Designing a minibinder for a Nostocales response regulator, one replacement at a time

The target is a response regulator receiver protein from Nostocales, an order of cyanobacteria; the sequence used here may be only one domain of it. Proteins of this family typically relay signals inside bacterial cells. Every structure and every outcome below is a computer prediction; nothing here has been measured in an assay.

Target sequence: MNQSLAKNTSLQIVLVDGSDICLAGTSELIKHQYPDAKISIAQTANDAINQISNLQPHLLITDISLPDTQGKKAQTYIGIDFLQEVMQNYPKLNILVQSPYIKRLVQIKPAIDKHQGGFVIADKNITSQEMLLRIDGALKGFTCIKDITDVYLYPAIYEKLNIKPEILQLLRLAFNEGLQDKAIAAQICVSERTVRNHWDALQEALGIDCHELRNQGKNIRIVTKIRAREAGLID

The site combines a helix running from Glu130 to Lys140, the loop after it from Gly141 to Lys146, and nearby residues such as Asp123, Ile126 and Tyr152. It offers greasy surface at Leu133 and Phe142, acids at Glu130 and Asp136, and bases at Arg134, Lys140 and Lys146.

The binder is a helical minibinder of 85 residues.

Starting binder sequence: SSSGYTAKEVVDMLQESVEKNKKIDRELVEDLIEIYETEGPEPDRTFITFAVAVKVFGKEPENARELKTNPELNKKLLRKVLEKI

Predicted starting complex, target first:
């Protein structure tokens, strides 16, 4: 393909959301500001990956809560894994994340910090003018992620846990799938002691005093879930 | 003109002003200029400089992409913002 003609063509955007209403609204907003833009739509992470590979867009706009394939349940870890893969494979792609779940991006903050293209987040409650400003900022290669940090807690969690895949997998199996520790150990091919060690490390990083919680009559697993959600590790 | 705010606090307050369509506070712009004099550009700082400029001038600044790495351009743009507000 002729590269000078590609540079003279209209702006190409891949827009990823599981909701038809959100896709239509965002598409209309983009076309008002960028009437010649080509907007390609994906409703799943797998379709989005294919469209990015085929189209080489200037901008990816995506939700976090996505199904992996058509008809499957939308989950935030799917969008997180999708974003990490996209940044790894397309380090210069400009990205805008529009989602009610932007705190989950803390899980991939090291990848965001290394990303060479723009990376901008948008809360679901911003105005159309603010969204257009963020789209323009992402296209210019800016990064704006301040809204995902509770600066004083989340860096310490990441340093202490090093955000290992097994901790994220533990959280998904326990809190998304509802598995007990024995079933978790079986599924990830480790001992139950290893699973308990993972819980202990997570609870220490979250500042949970299990003895104090027992004295207060609180359920340690439920408190752990609440603290993990506050830290952006789960929904 | 130091207000005693940290760089993060200055960025947060300016971003709130842009997002809530509030008047841009002259002292915060002056604080951001001082931050660029003593610290390098950071992603959130350069984005908010861009966003403030768009809000104040109603259009994109020239050389917007260079704001990401050039503290002198950020300061020059913010001084123009001060002249406008």

In the starting model, the binder's helix 3 covers the greasy patch with Phe47, Phe50, Ala51 and Val54, while its Asp44 side chain hydrogen-bonds to the backbone of the target's Ile145. On helix 1, Asp12 pairs with the target's Lys146 and Glu19 with its Arg134. On helix 4, Arg65, Leu67 and Lys68 reach the far end of the site. This is the first baseline, and each design is compared with the best one so far.

Problem: What happens with p.Phe50Asp + p.Glu60Lys? Phe50, on the binder's helix 3, rests against the target's Leu133, Gly137 and Phe142. Glu60, in a binder loop, pairs with the target's Lys140 but sits close to its Asp136, another acid.

Solution: The design is predicted to bind far worse, and the baseline stays. The model no longer places the binder with confidence. Aspartate puts a charge where an aromatic ring met greasy residues, a likely cause, though the two replacements aren't separated.

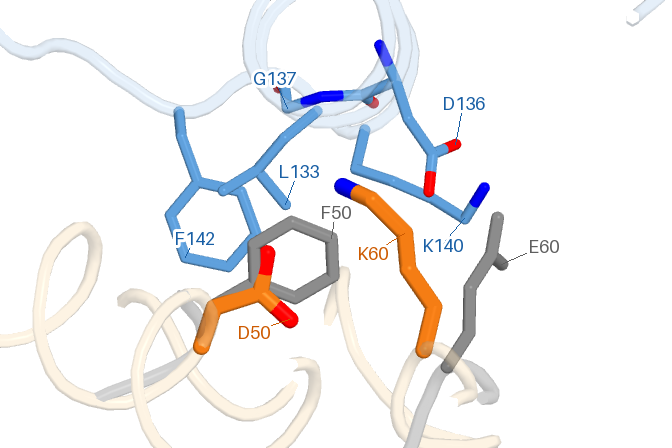
p.Phe50Asp + p.Glu60Lys laid onto the earlier design's pose, with the old side chains gray, the new ones orange and the target's Leu133, Asp136, Gly137, Lys140 and Phe142 blue. Dashes in these pictures mark polar contacts in a single prediction; a bond that most other predictions lack is treated as absent in the text.

Problem: Does the small side chain of Ala64 matter? On the binder's helix 4, it makes only slight contact with the target's Phe142. The replacement is p.Ala64Gly.

Solution: Predicted binding is weaker, so the baseline is unchanged. The interface can't be modelled with confidence. Glycine has no side chain to offer Phe142, and it also makes a helix more flexible, which may be the larger effect.

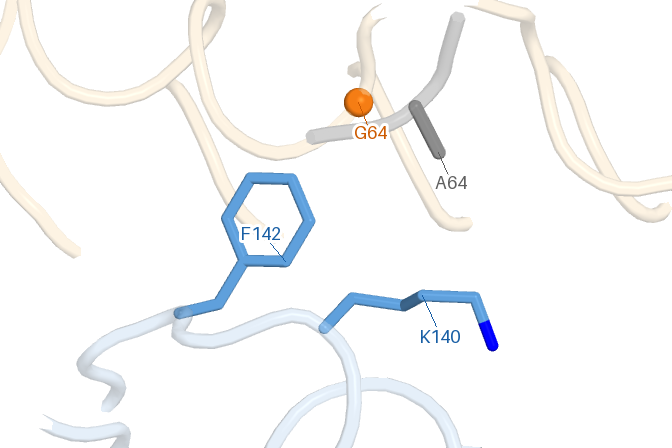
p.Ala64Gly on the binder, near the target's Lys140 and Phe142.

Problem: Can helix 3 take a proline? In p.Ala51Pro, the residue replaced is a small one that sits against the target's Leu133.

Solution: The replacement is computed to be very unfavorable, and the baseline holds. No reliable placement comes out of the model. Proline fits poorly in the middle of a helix, so the likely damage is to the segment that carries much of the interface.

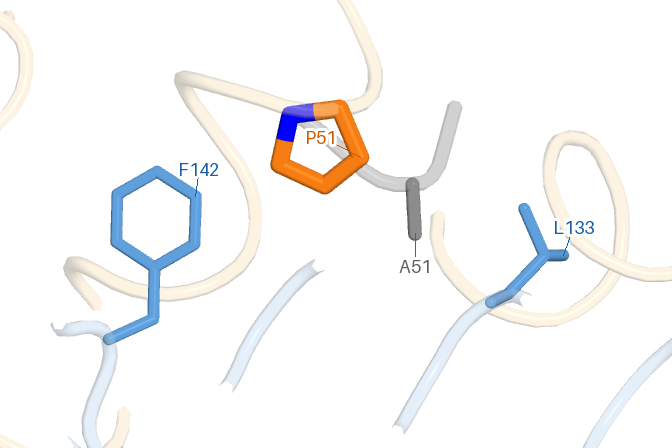
p.Ala51Pro on the binder, near the target's Leu133 and Phe142.

Problem: Lys8, near the start of the binder's helix 1, makes only a light contact with the target's Thr149. What does p.Lys8Leu do?

Solution: This design is predicted to bind better and becomes the new baseline. Leu8 now rests against the target's Val151, a match of greasy side chains that probably helps. Nearby, Val11 touches Lys146 and Gln15 hydrogen-bonds to it, although the binder's Asp12 also comes close to the target's Asp147.

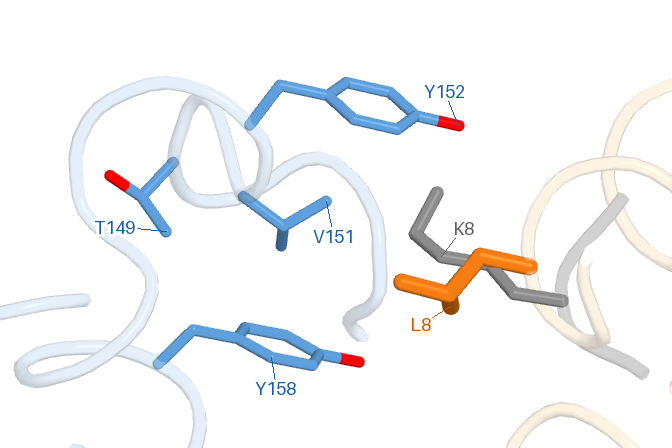
p.Lys8Leu on the binder, near the target's Thr149, Val151, Tyr152 and Tyr158.

Problem: How does the site respond to more aromatic surface, in p.Gln15Phe + p.Phe50Trp? Gln15, on helix 1, touches and hydrogen-bonds to the target's Lys146. Phe50, on helix 3, lies against its Leu133 and Phe142.

Solution: Predicted binding is stronger, and the pair is carried forward. Phe15 reaches the target's Cys144 as well as Lys146. Trp50 spans Leu133, Asp136, Gly137, Lys140 and Phe142. The larger aromatic surfaces are a reasonable explanation, but the credit can't be divided between them.

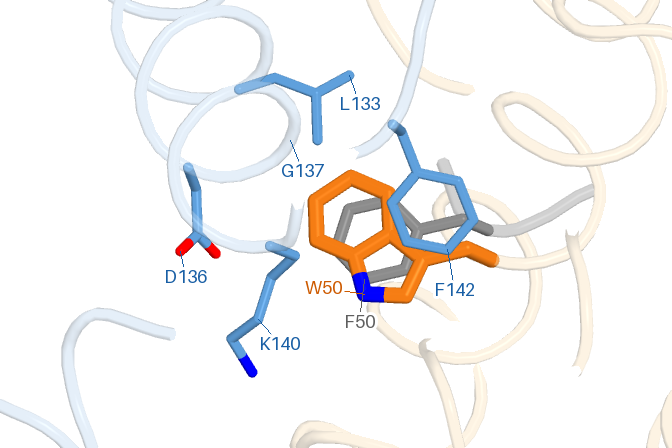
p.Phe50Trp on the binder, near the target's Leu133, Asp136, Gly137, Lys140 and Phe142.

Problem: Would more polar side chains suit the start of helix 3? The design is p.Thr46Asn + p.Phe47His. Thr46 only grazes the target's Phe142, whereas Phe47 is in contact with Leu133, Gly137, Phe142 and Cys144.

Solution: It is predicted to bind far worse, leaving the baseline in place. The model gives no dependable interface. Histidine's ring is smaller and more polar than phenylalanine's, which may cost greasy contact, but asparagine could contribute too.

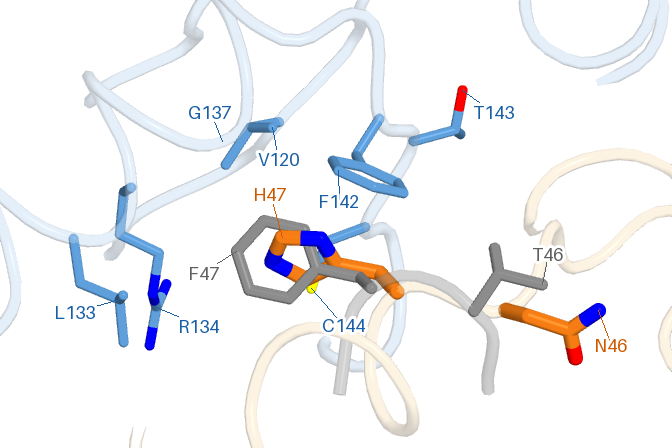
p.Thr46Asn + p.Phe47His on the binder, near the target's Val120, Leu133, Arg134, Gly137, Phe142, Thr143 and Cys144.

Problem: Two positions on helix 1 change in p.Leu8Phe + p.Glu19Gln. In the current model, Leu8 has slight contact with the target's Thr149. Glu19 touches Glu130, a clash of like charges, and forms a salt bridge with Arg134. Does the pair help?

Solution: It makes almost no difference to predicted binding, and the baseline is kept. Phe8 gains contact with the target's Thr149 and Tyr152. Gln19 still touches Glu130 but gives up the salt bridge along with the repulsion, so gains and losses may cancel.

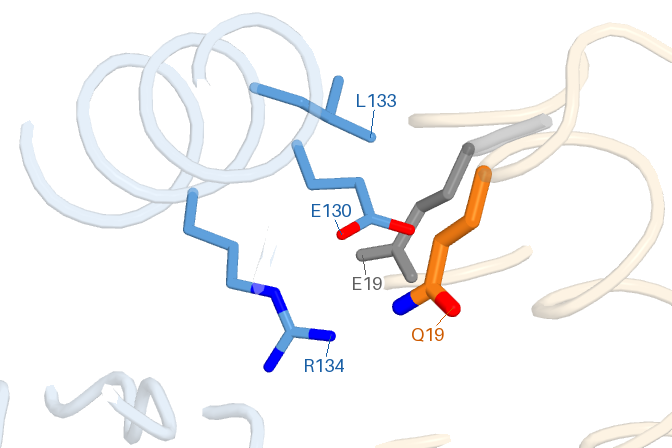
p.Glu19Gln on the binder, near the target's Glu130, Leu133 and Arg134.

Problem: What if the charge at position 19 is reversed? The design is p.Val18Ile + p.Glu19Arg, both on helix 1. Val18 just reaches the target's Leu133, and Glu19 has the same mixed role beside Glu130 and Arg134.

Solution: Predicted binding is about level with the baseline, which stays. Ile18 adds no new contact. Arg19 still lies against the target's Glu130, now with opposite charge, but the salt bridge to Arg134 is gone. One charge pairing may simply replace another.

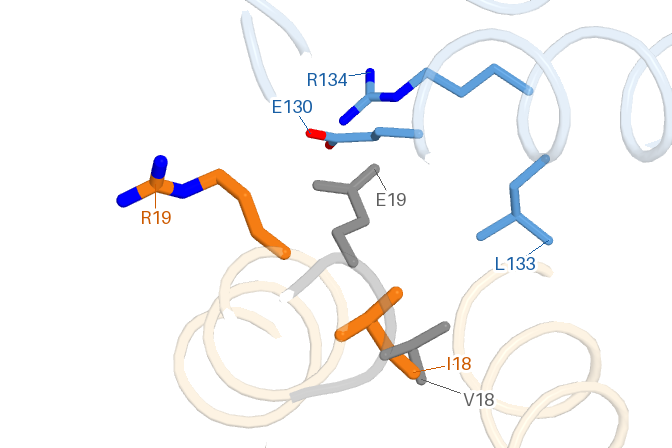
p.Val18Ile + p.Glu19Arg on the binder, near the target's Glu130, Leu133 and Arg134.

Problem: How much can be trimmed away? In p.Asp12Gly + p.Trp50Val, Asp12 on helix 1 lightly touches the target's Lys146, while Trp50 on helix 3 covers Leu133, Asp136, Gly137, Lys140 and Phe142.

Solution: The pair is computed to be highly unfavorable, and the baseline remains. The model finds no trustworthy placement. Valine is much smaller than tryptophan and can't cover the same surface, a probable factor, though the loss of Asp12's charge isn't tested separately.

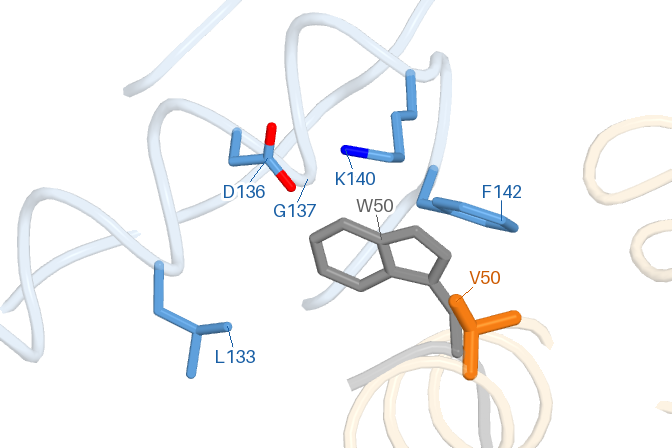
p.Trp50Val on the binder, near the target's Leu133, Asp136, Gly137, Lys140 and Phe142.

Problem: Glu60, in the binder's loop, forms a salt bridge with the target's Lys140 but is also close to Asp136. Is the charge worth keeping, or does p.Glu60Ser do as well?

Solution: The replacement is computed to be favorable and enters the baseline. Ser60 still touches the target's Lys140 without a charge. Relief from the repulsion at Asp136 may outweigh the lost salt bridge.

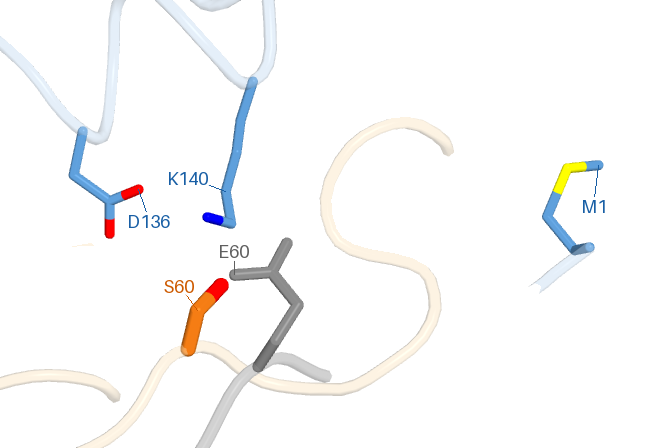
p.Glu60Ser on the binder, near the target's Met1, Asp136 and Lys140.

Problem: Can the greasy face of helix 3 be rearranged? The design is p.Phe47Leu + p.Val54Trp. Phe47 lies against the target's Phe142 and Cys144, and Val54 against its Leu133.

Solution: Predicted binding is much weaker, so the baseline doesn't move. Confidence in the interface is lost. Leucine lacks an aromatic ring, and tryptophan is far bulkier than valine; a mismatch in size at either position could be responsible.

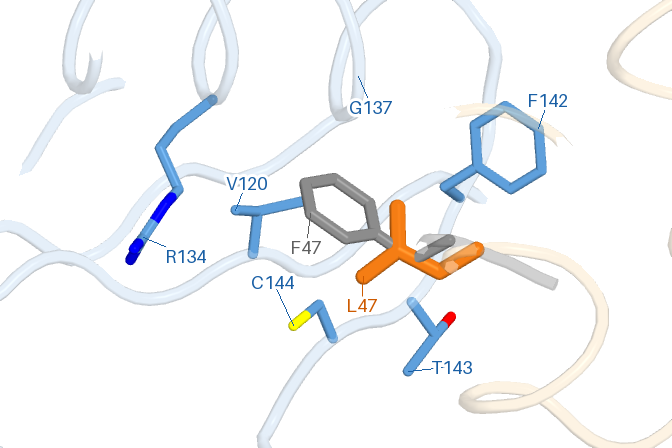
p.Phe47Leu on the binder, near the target's Val120, Arg134, Gly137, Phe142, Thr143 and Cys144.

Problem: Arginine returns to position 19 with a different partner, in p.Glu19Arg + p.Thr46Ile. Glu19 bridges to the target's Arg134 but lies near the acids Glu130 and Asp147. Thr46, on helix 3, only brushes Phe142. What does the pair do?

Solution: The design is predicted to bind about as well as the baseline, which is retained. Arg19 keeps only a slight contact with the target's Glu130, while Ile46 settles against Phe142. The added greasy contact may be offset by the lost salt bridge.

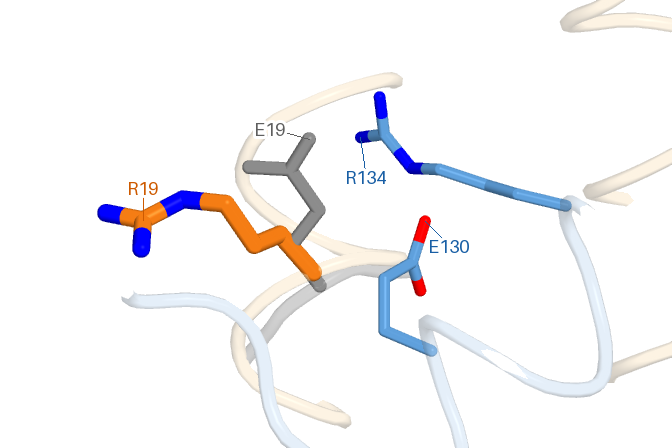
p.Glu19Arg on the binder, near the target's Glu130 and Arg134.

Problem: Now the same arginine comes with a tyrosine: p.Glu19Arg + p.Phe47Tyr. Glu19 again has its bridge to the target's Arg134 and its two acidic neighbors, and Phe47 touches Phe142 and Cys144. Is this pairing any different?

Solution: It is predicted to bind better and becomes the baseline. Arg19 forms a salt bridge with the target's Asp123, and Tyr47 keeps the contacts of Phe47. The new charge pair is a plausible source of the gain, but tyrosine's share is unknown.

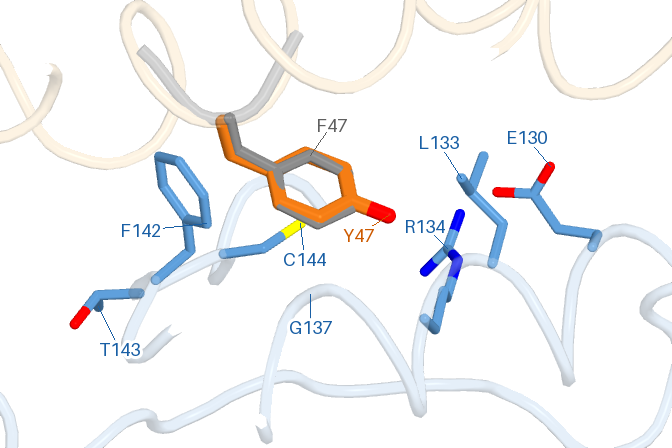
p.Phe47Tyr on the binder, near the target's Glu130, Leu133, Arg134, Gly137, Phe142, Thr143 and Cys144.

Problem: Could a hydroxyl help at position 50? The design is p.Thr46Val + p.Trp50Tyr, both on helix 3. Thr46 has marginal contact with the target's Phe142; Trp50 covers Leu133, Asp136, Gly137, Lys140 and Phe142.

Solution: Predicted binding is weaker, and the baseline stands. Val46 meets Phe142 more fully. Tyr50 hydrogen-bonds to the target's Asp136 and to the backbone of Gly137, but no longer touches Lys140. Its smaller ring system may cost more than those bonds return.

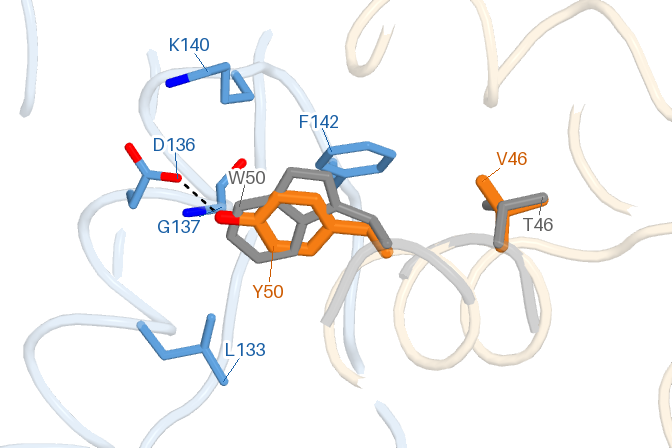
p.Thr46Val + p.Trp50Tyr on the binder, near the target's Leu133, Asp136, Gly137, Lys140 and Phe142.

Problem: Val54, on helix 3, sits against the target's Leu133. Is there room for one more carbon, as in p.Val54Ile?

Solution: The replacement is computed to be unfavorable, so valine stays in the baseline. Ile54 touches the same Leu133, and the contacts don't explain the drop. A slightly tight fit is possible, but the model doesn't show it directly.

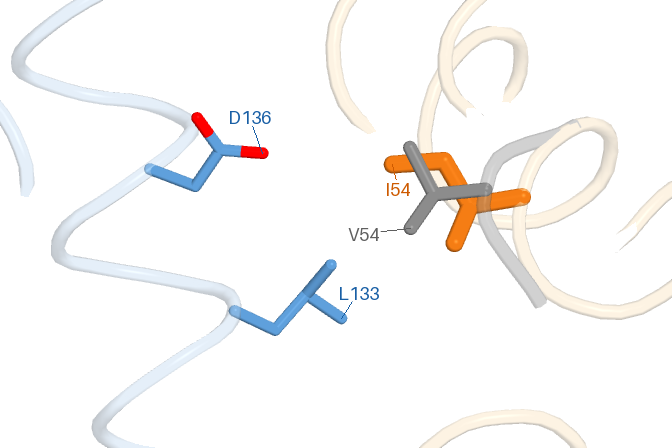
p.Val54Ile on the binder, near the target's Leu133 and Asp136.

Problem: What follows from trading charge for grease on one helix and grease for charge on another? In p.Arg19Leu + p.Leu67Lys, Arg19 on helix 1 forms a salt bridge with the target's Asp123, and Leu67 on helix 4 rests on Phe142.

Solution: Predicted binding is far weaker, and the baseline is unaltered. Leu19 finds the target's Ile126 and Glu130, but Lys67 has no lasting contact. Losing a greasy partner for Phe142 probably hurts, although the loss of Arg19's salt bridge may matter as well.

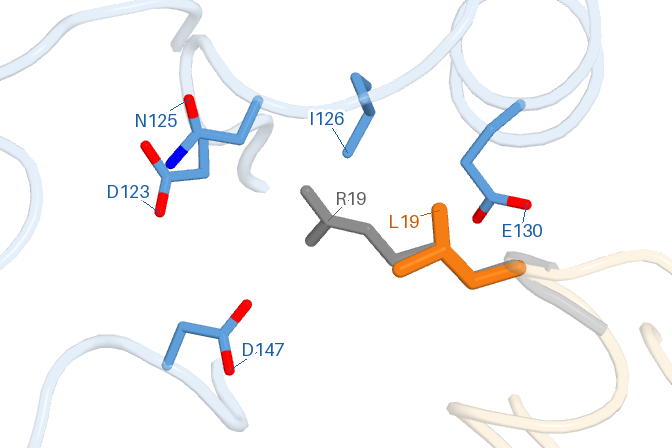
p.Arg19Leu on the binder, near the target's Asp123, Asn125, Ile126, Glu130 and Asp147.

Problem: Asp44, on helix 3, hydrogen-bonds through its side chain to the backbone of the target's Ile145 and Lys146, and touches both residues. Can a greasy side chain take over, in p.Asp44Leu?

Solution: The design is predicted to bind far worse, and aspartate is kept. Leu44 holds no steady contact, and the binder sits differently on the target. Leucine can't form those side-chain hydrogen bonds, which likely helps explain the shift.

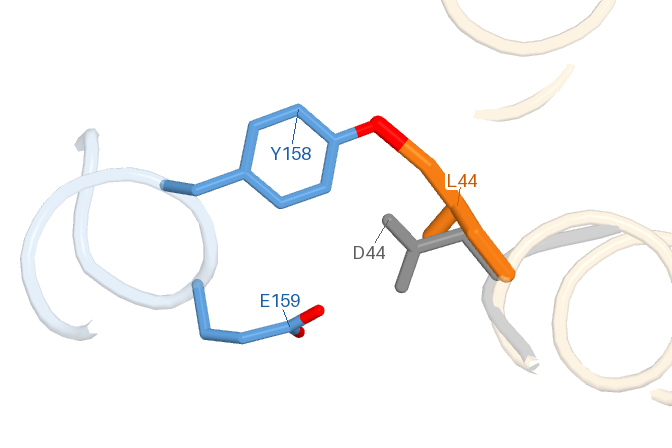
p.Asp44Leu, with the old binder laid onto the new pose, near the target's Tyr158 and Glu159.

Problem: Do acids work at positions 19 and 60 in the present baseline? The design is p.Arg19Glu + p.Ser60Asp. Arg19 pairs with the target's Asp123, and Ser60, in the loop, lightly touches Asp136 and Lys140.

Solution: Predicted binding is weaker, and the baseline is retained. Glu19 bridges to the target's Arg134 and Asp60 to its Lys140, but each also lies near an acid, Glu130 and Asp136 respectively. That repulsion may offset the new salt bridges; the two effects aren't separated.

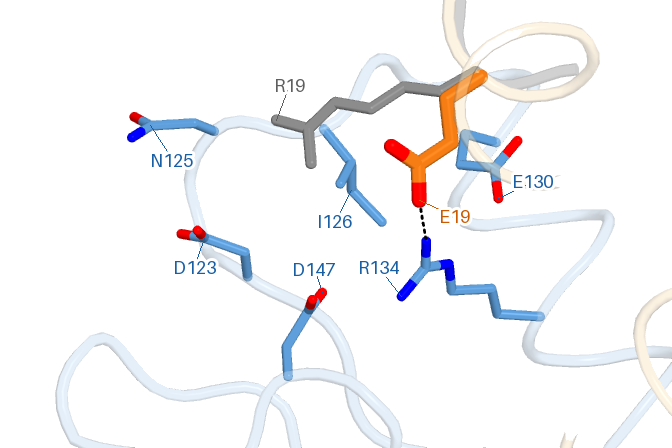
p.Arg19Glu on the binder, near the target's Asp123, Asn125, Ile126, Glu130, Arg134 and Asp147.

The overall best is therefore the design that brought in Arg19 and Tyr47, on top of Leu8, Phe15, Trp50 and Ser60. It is predicted to bind far better than the starting design, with a confidently modelled interface.

Final binder sequence: SSSGYTALEVVDMLFESVRKNKKIDRELVEDLIEIYETEGPEPDRTYITWAVAVKVFGKSPENARELKTNPELNKKLLRKVLEKI

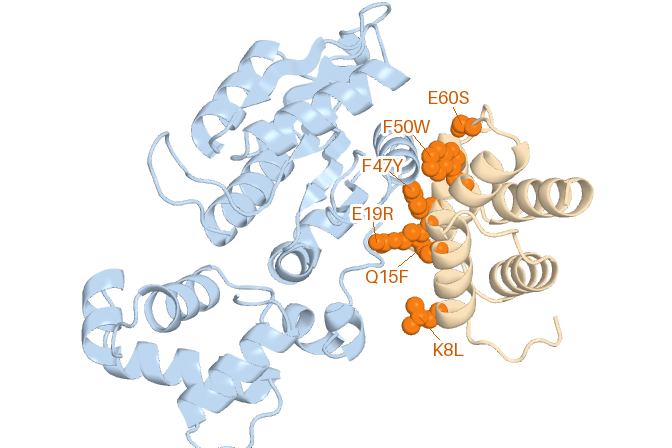
The whole final complex, with the target pale blue, the binder pale orange and the side chains that differ from the start shown as orange spheres.

What does this target want from a binder? The predictions favor a broad aromatic and greasy face on helix 3, set against the target's Leu133 and Phe142. Position 50 carries much of it and does best with tryptophan; aspartate, valine and tyrosine all appear in weaker designs, though always with a second replacement. Position 47 favors a large aromatic ring, phenylalanine or tyrosine, while histidine and leucine appear only in losing pairs. Positions 51 and 54 favor the small alanine and the modest valine: proline at 51 and isoleucine at 54 each lose alone.

Around that face, polar groups need exact partners. Asp44 is the clearest case, since leucine alone undoes the pose. Asp12 pairs with the target's Lys146, but its own importance is untested. Position 19 tolerates glutamate, glutamine or arginine in several pairings; arginine facing Asp123 belongs to the best design. At position 60, uncharged serine is favored over glutamate, and the designs with lysine or aspartate there do worse, in pairs.

On helix 1, leucine is favored over lysine at position 8, and phenylalanine at 15 comes with a gain shared with Trp50. On helix 4, keep Ala64, and probably Leu67 against Phe142. The predictions advise against helix-breaking or overly flexible residues in the contacting helices, charge against the greasy patch, and acids placed beside the target's Glu130 and Asp136.